# Mutating a minibinder against a Ferrimicrobium plasmid stabilization system protein

Target sequence: MKQRVQPARYRVLAHPAIADDLAMLAGYGPQAVIAARKVLDDLAYARVTGKLLGSRYVTGDLTGYASVKFDVPGSPTRRFRLVYGDIDNETRGVLAIGVRDEHAIYRLALERLQTSNESSTADEF

Starting binder sequence: SRKERLLKKFMFSLDFIALMLRRFGDNPDFTEFVQELAESVREIKSLEERYRVFEERVREFLEKKEQ

Structure prediction before any mutation:
Amino acid sequence: MKQRVQPARYRVLAHPAIADDLAMLAGYGPQAVIAARKVLDDLAYARVTGKLLGSRYVTGDLTGYASVKFDVPGSPTRRFRLVYGDIDNETRGVLAIGVRDEHAIYRLALERLQTSNESSTADEF
Amino acid sequence: SRKERLLKKFMFSLDFIALMLRRFGDNPDFTEFVQELAESVREIKSLEERYRVFEERVREFLEKKEQ
Repeated sequence: MKQRVQPARYRVLAHPAIADDLAMLAGYGPQAVIAARKVLDDLAYARVTGKLLGSRYVTGDLTGYASVKFDVPGSPTRRFRLVYGDIDNETRGVLAIGVRDEHAIYRLALERLQTSNESSTADEF
Repeated sequence: SRKERLLKKFMFSLDFIALMLRRFGDNPDFTEFVQELAESVREIKSLEERYRVFEERVREFLEKKEQ
């Protein structure tokens, strides 16, 4: 029986700094990268919808973005998160992946979002 | 428009991310390579150029390992 190939529901893109996040995740061992890959596939195939984020004094304004909680075998006491947003009805953009220690992942996501926005509107220098 | 500005922030495709994640799982030398590469390209001021160079170097490394 031939397996049918079906297209993903979403095109998934990633902020360039995700390279740093992947390197950090690899430091927790191969199970961390396997778990992150599964979350990315689940986003592409619409198997997961994250918890909507909002504006918080501690983390700033992430309205329009969402977070996915995921666990890594071998790191049961750590809370892992992936922050993403729907760019349009066919595209999801991943902003950050990492450990949620005292809101750090959300502050990182905001920094990436605001730095990129200011650069795109920045003057010639 | 807003969509165009947001799309400019997102340069890595899922295919490239998936490629990296598989190699992290298979090869501890790749992890060290990526960490050192990320540090070395930080001197590139343009974010787009920095990560374009990053992706090029990663693919080049992986192609050499397949030889």

The site on this plasmid stabilization system protein combined a strand edge with a largely nonpolar helical surface. A loop of the 67-residue binder made backbone hydrogen bonds to target Val12 and Ala14. On one side, the binder's first helix lay against target Ile87 and Asp88; on the other, its remaining helices covered target Pro16, Ala19, Leu22, Ala26, Val33 and Arg37.

All structures and binding outcomes described here were predicted by computer, not measured. Each step was compared with the baseline, the best design up to that point.

## 1. Phe10Asp

Phe10Asp produced a large predicted loss. Binder Phe10 had nestled among target Leu13, Ala14, His15, Ile87 and Gly93 to Leu95, and the variant could not be placed reliably. Burying a small, charged aspartate in this mostly nonpolar pocket was probably costly.

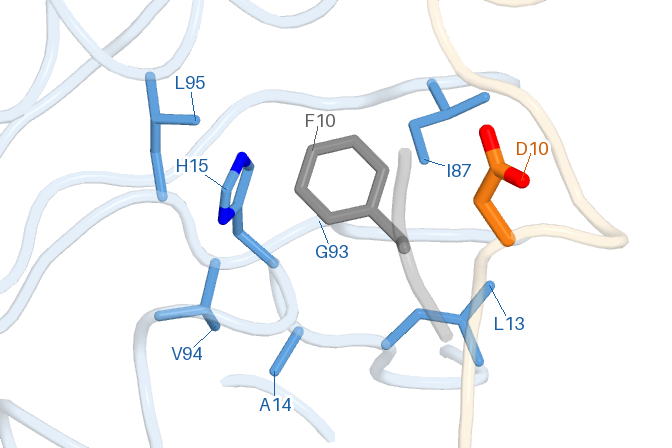
Phe10Asp overlaid on the earlier pose, with the old side chain gray, the new one orange, and target residues including His15, Ile87 and Leu95 blue. Here and below, any dashes link polar atoms that lie close in one sampled model; the text counts only contacts that most of the models share.

## 2. Phe12Leu

Phe12Leu, in the same loop, made a poorer predicted binder. Phe12 had bonded through its backbone to target Ala14 and rested against Pro16 and Ala19. The variant had no dependable binding geometry, suggesting that leucine, although hydrophobic, could not replace the broad ring.

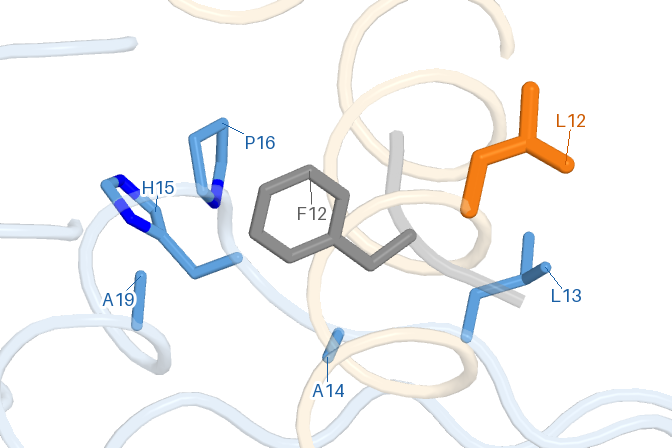
Phe12Leu overlaid on the earlier pose, near target Ala14, Pro16 and Ala19.

## 3. Leu6Trp

Leu6Trp, in the first helix, was expected to reduce affinity. Leu6 had only grazed target Tyr65 and Ile87, and with tryptophan the binder's position became uncertain. The indole may have been too bulky for this margin of the site.

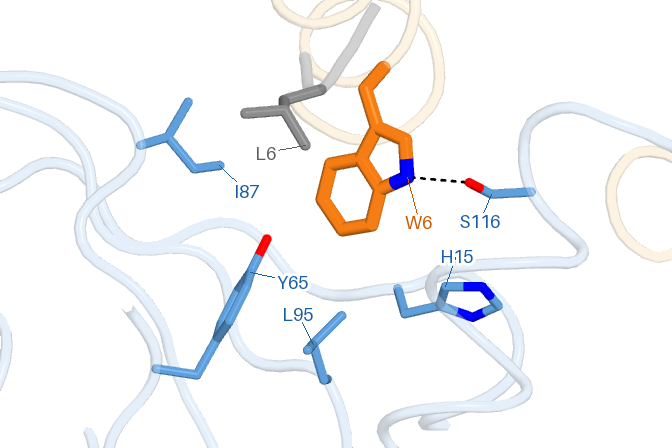
Leu6Trp beside target Tyr65, Ile87 and Leu95.

## 4. Ala18Leu

Ala18Leu, in the second helix, was predicted to be advantageous. Alanine had contacted only target Arg37, whereas leucine also reached Leu40, plausibly burying more nonpolar surface. Elsewhere, binder Lys3 gained a salt bridge to target Asp88, and binder Leu6 settled against target Ile87. This variant became the baseline.

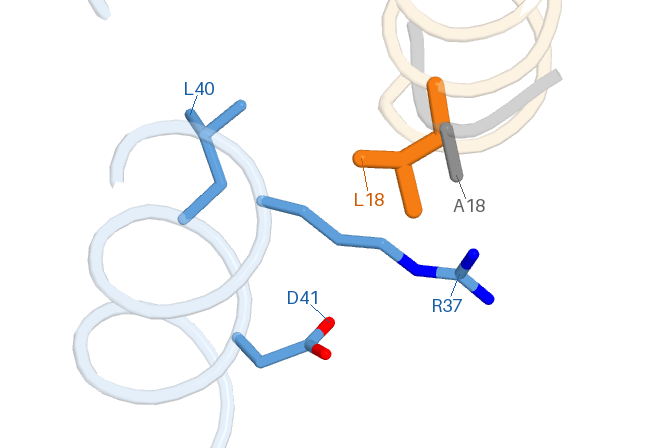
Ala18Leu with target Arg37, Leu40 and Asp41.

## 5. Phe24Gln

Phe24Gln was predicted to be severely damaging. From the second helix, Phe24 had covered target Leu22, Ala23 and Ala26. No convincing complex emerged with glutamine, whose polar amide probably suited this hydrophobic patch poorly.

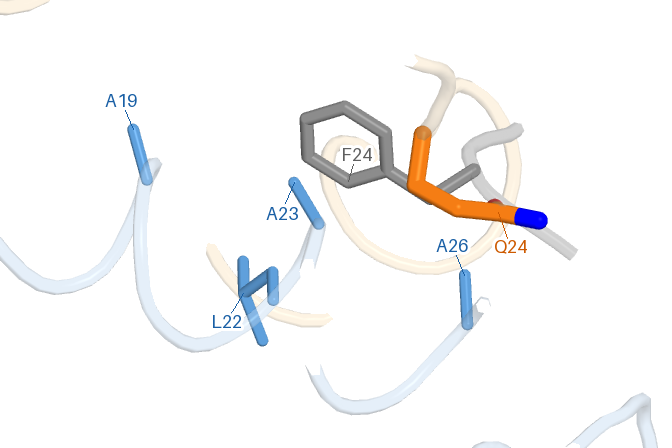
Phe24Gln facing target Leu22, Ala23 and Ala26.

## 6. Lys9Arg and Phe54Val

Together, Lys9Arg and Phe54Val gave a much poorer predicted binder. In the first helix, Lys9 had touched target Ser116 and hydrogen-bonded to Asn117; arginine lay against Leu113 instead. In the fourth helix, valine lost the contact of Phe54 with target Ala19.

Binder Ala38 gained target Pro16, but binder Phe12, Ile17 and Tyr51 lost their packing against target Ala14, Leu22 and Pro16, respectively. The disturbance thus spread beyond the mutated positions, and this step could not apportion it between them.

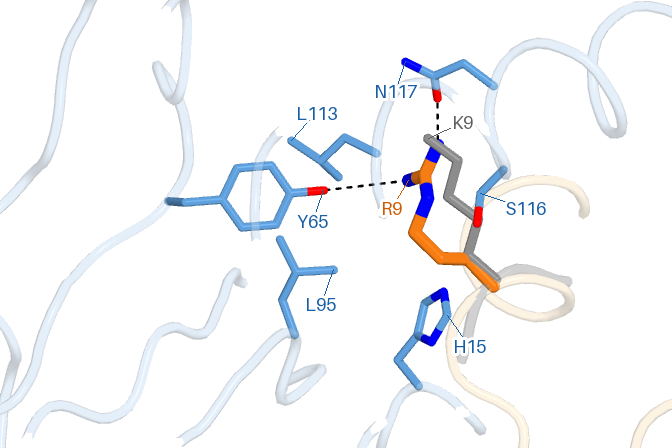
Lys9Arg near target Leu113, Ser116 and Asn117.

## 7. Arg42Lys and Tyr51Gln

A large predicted loss followed Arg42Lys with Tyr51Gln. Arg42, in the third helix, had made no persistent target contact, while Tyr51, in the fourth, had rested on target Pro16. The variant's placement was unreliable. Aromatic rings pack well against proline, so losing tyrosine was a plausible cause, but neither mutation was tested alone.

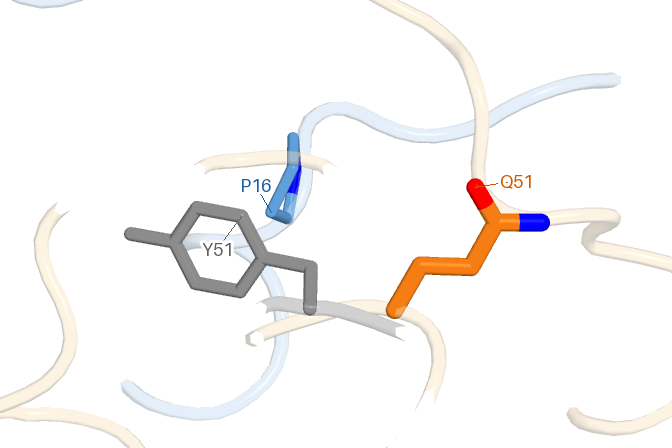
Tyr51Gln beside target Pro16.

## 8. Phe54Met

Phe54Met was expected to reduce affinity sharply. Phe54 had met target Ala19, and methionine left the complex poorly defined. That contact alone hardly explained so large an effect. The ring may also have braced the binder's helices, which would fit the loss in step 6, where valine replaced it.

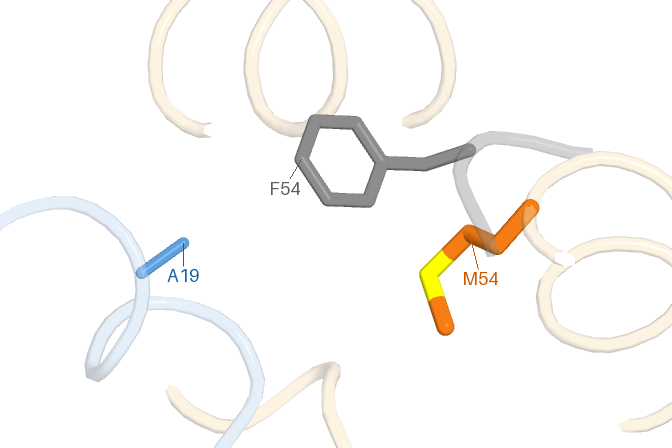
Phe54Met overlaid on the earlier pose, next to target Ala19.

## 9. Phe24Asn

Phe24Asn made a far poorer predicted binder. With the ring gone from target Leu22, Ala23 and Ala26, no trustworthy arrangement was found. Amides of two lengths had now fared alike, suggesting that this baseline needed nonpolar bulk here.

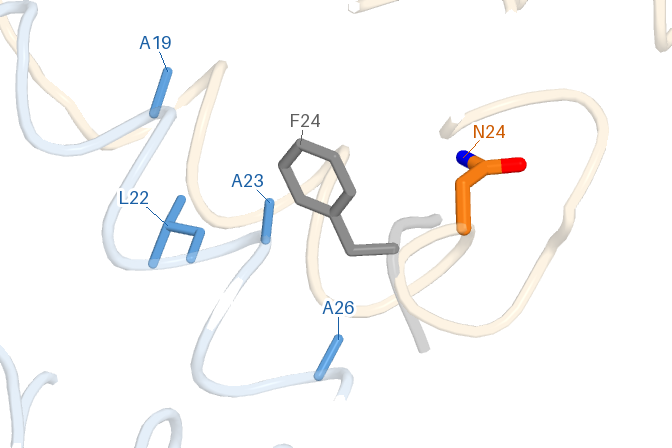
Phe24Asn overlaid on the earlier pose, by target Leu22, Ala23 and Ala26.

## 10. Leu14Gly

Leu14Gly was predicted to be strongly damaging. This loop leucine had formed a backbone hydrogen bond with target Val12 and packed against Val12 and Leu40. The variant lacked a well-defined binding mode. Glycine removed the side chain and probably loosened the backbone that paired with the target strand.

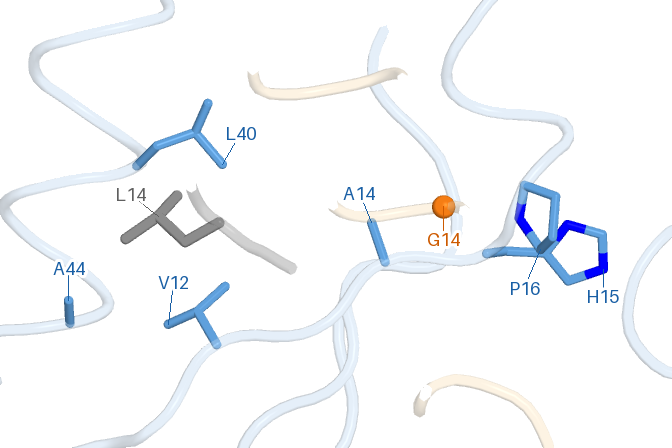
Leu14Gly overlaid on the earlier pose, near target Val12, Ala14 and Leu40.

## 11. Val34Leu

Val34Leu, in the third helix, produced a large predicted gain. Valine had made no lasting target contact, but the longer leucine reached target Ala26, and the binder shifted on the site. Binder Lys8 gained a backbone hydrogen bond to target Asn117, while binder Lys9 met target His15 and bonded to the backbone of Arg112.

In exchange, binder Phe10, Phe12 and Leu14 lost packing against target Leu13, Ala14 and Val12, respectively. The benefit may therefore have come from the overall repositioning as well as the new nonpolar contact. Val34Leu joined Ala18Leu in the baseline.

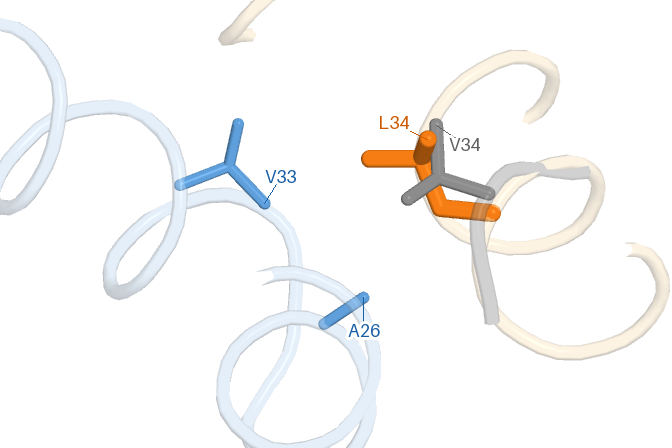
Val34Leu with target Ala26 and Val33, the old binder overlaid on the new pose.

## 12. Lys9Trp

Lys9Trp was expected to reduce affinity greatly. Lysine had hydrogen-bonded to the backbones of target Arg112 and Thr115 and, through its own backbone, to Asn117. Tryptophan lay against target His15, Thr115 and Ser116 without these bonds. Binder Lys8 also lost its bond to target Asn117, although binder Phe10 regained target Leu13. The rigid indole may have fitted too awkwardly to make up for the lost polar contacts.

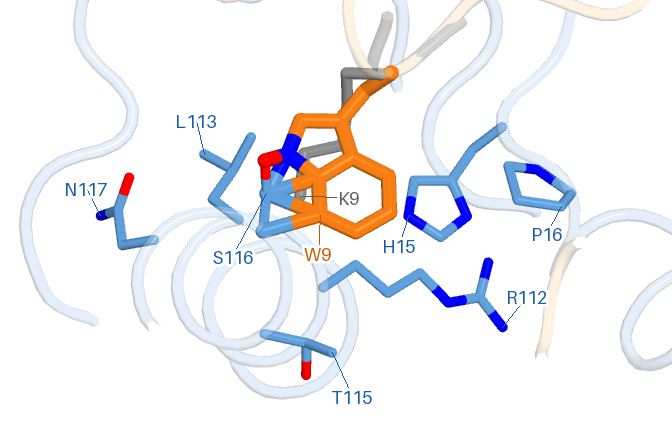
Lys9Trp among target His15, Arg112, Thr115, Ser116 and Asn117.

## 13. Leu14Val

Leu14Val gave a predicted loss. Valine kept the backbone bond to target Val12 but packed against Val12 in place of Ala14. Contacts also moved elsewhere: binder Leu21 and Thr31 gained target Val33, for example, while binder Ala38 left target Ala23. The shorter, β-branched side chain perhaps suited the loop less well, though these mixed changes gave no clear explanation.

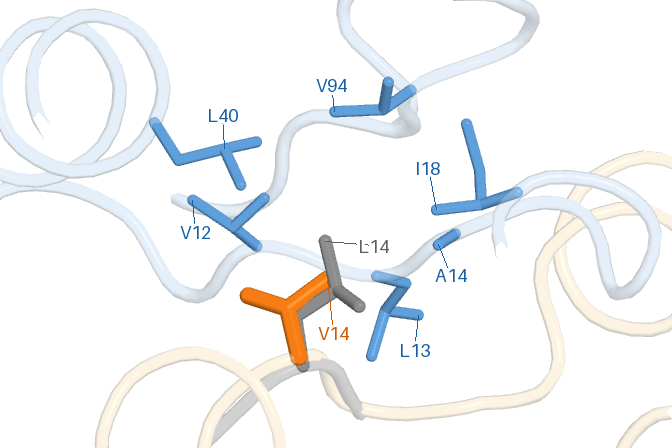
Leu14Val beside target Val12, Ala14 and Leu40.

## 14. Ser13Asn

The loop mutation Ser13Asn was predicted to be damaging. Serine had only brushed target Val12 and Leu13, whereas asparagine packed against Leu13. The contacts did not explain this result, a reminder that closer contact need not improve a design.

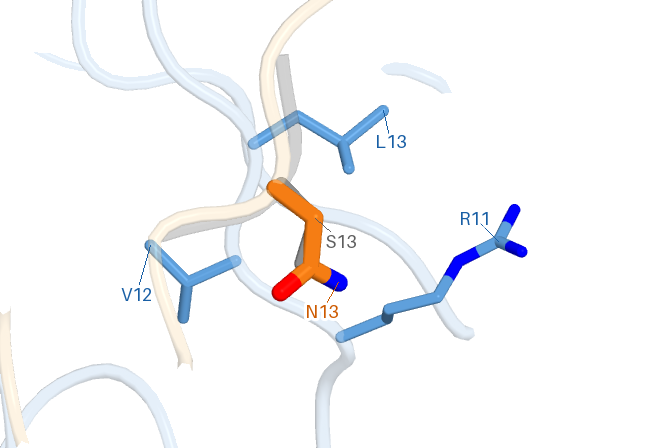
Ser13Asn alongside target Arg11, Val12 and Leu13.

## 15. Leu21Tyr and Gly25Ala

Combining Leu21Tyr with Gly25Ala was expected to enhance affinity. In the second helix, Leu21 had contacted target Arg37; tyrosine spanned Val33, Ala36 and Arg37. In the following loop, Gly25 had scarcely reached the target, whereas alanine met Val33, Ile34 and Arg37.

Nearby, binder Arg22 gained target Asp41 and binder Phe30 gained target Val33, while some contacts lapsed, including that of binder Leu18 with target Arg37. Fuller coverage of this target helix probably helped, but neither mutation could be credited separately. Both entered the baseline.

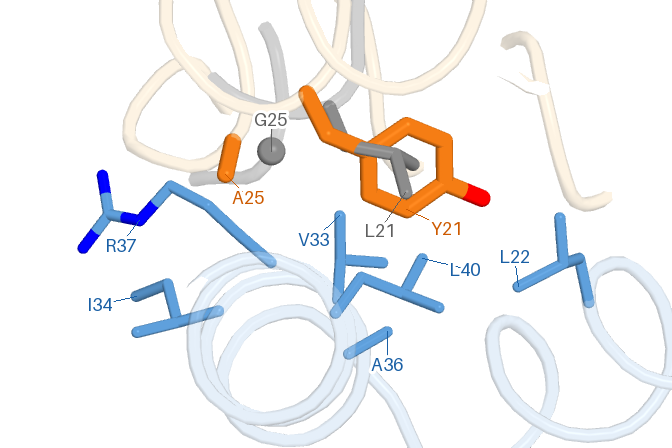
Leu21Tyr and Gly25Ala with target Val33, Ile34, Ala36 and Arg37.

## 16. Leu14Val

On the new baseline, Leu14Val made a much poorer predicted binder. Leucine now packed against both target Val12 and Ala14, and the valine variant could not be positioned with confidence. Together with steps 10 and 13, this suggested that the position needed leucine's reach and shape.

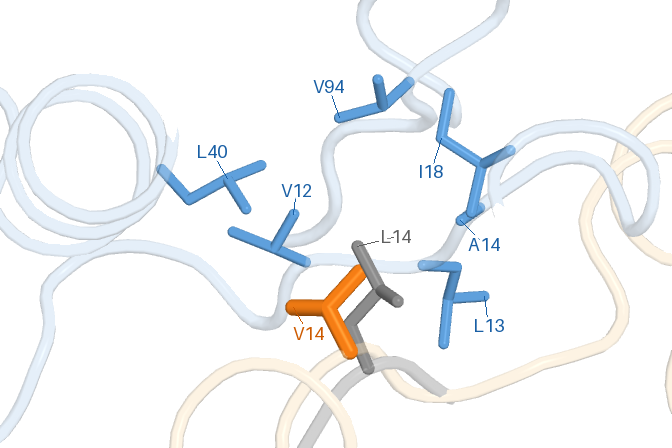
Leu14Val near target Val12, Ala14 and Ile18.

## 17. Leu6Val

Leu6Val brought a large predicted loss. Both side chains touched target Ile87, but binder Lys8 and Lys9 lost their backbone bonds to target Asn117, and binder Met11 left target Pro16. Valine favors helices less than leucine and may have unsettled this segment. Since tryptophan had also fared poorly, shape seemed to matter here beyond hydrophobicity.

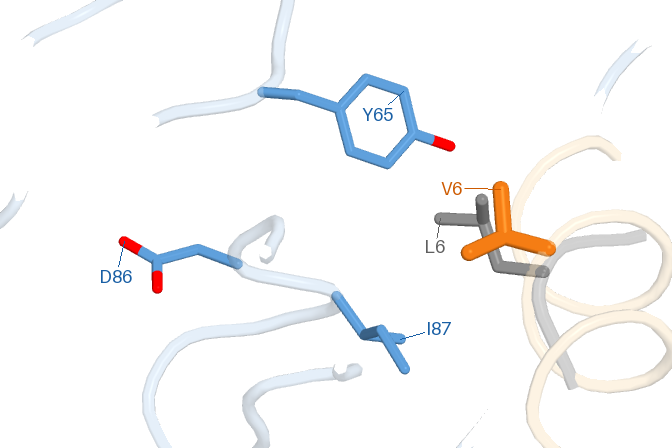
Leu6Val with target Tyr65, Asp86 and Ile87.

## 18. Lys9Ile and Ser13Asn

Lys9Ile with Ser13Asn was predicted to be tolerated, with essentially no change. Isoleucine touched target Ser116 but gave up lysine's hydrogen bonds, and binder Lys8 lost its bond to target Asn117. Binder Asn13 again met target Leu13.

Those hydrogen bonds were apparently dispensable here, so their loss alone was unlikely to explain step 12. Ser13Asn had been unfavorable on an earlier baseline, and the contacts did not show why the pair was neutral. Neither mutation was kept.

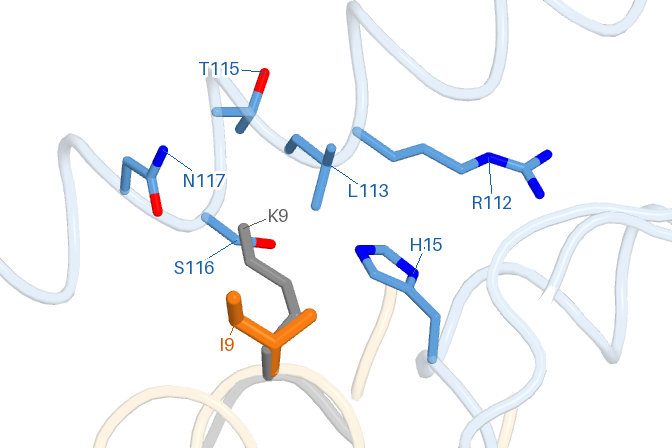
Lys9Ile near target His15, Arg112, Ser116 and Asn117.

## The final design

The best design came from step 15 and carried Ala18Leu, Leu21Tyr, Gly25Ala and Val34Leu. It was a far better predicted binder than the starting design, with a confidently modelled interface.

Final sequence: SRKERLLKKFMFSLDFILLMYRRFADNPDFTEFLQELAESVREIKSLEERYRVFEERVREFLEKKEQ

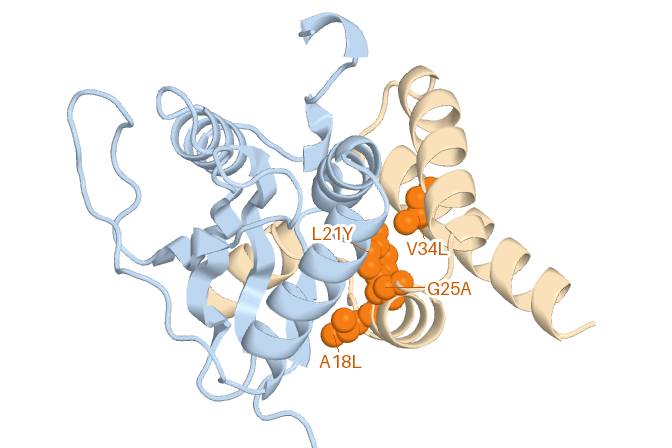
The whole final complex, with the target pale blue, the binder pale orange, and side chains that differ from the start as orange spheres.

## What the predictions favored

The predictions favored a binder loop paired with the backbone of target Val12 and Ala14, carrying aromatic rings at binder positions 10 and 12 and leucine at 14. Leucine was also preferred at position 6, beside target Ile87. Binder Tyr51 and Phe54 supplied aromatic cover for target Pro16, Ala19 and Leu22, although only Phe54 was tested alone. Binder Phe24 mattered early but had no steady target contact in the final complex.

The predicted gains came from larger, mostly nonpolar side chains facing the target helices: Leu18 against target Leu40, Leu34 against target Ala26 and Val33, and the Tyr21 and Ala25 pair along target Val33 to Arg37. Binder Lys3, Arg22 and Arg50 formed salt bridges with target Asp88, Asp41 and Asp20, respectively, though their importance was untested.

The predictions argued against polar replacements at binder positions 10 and 24, removing the rings at 12 and 54, shortening the leucines at 6 and 14, introducing asparagine alone at 13, and placing tryptophan at 6 or 9.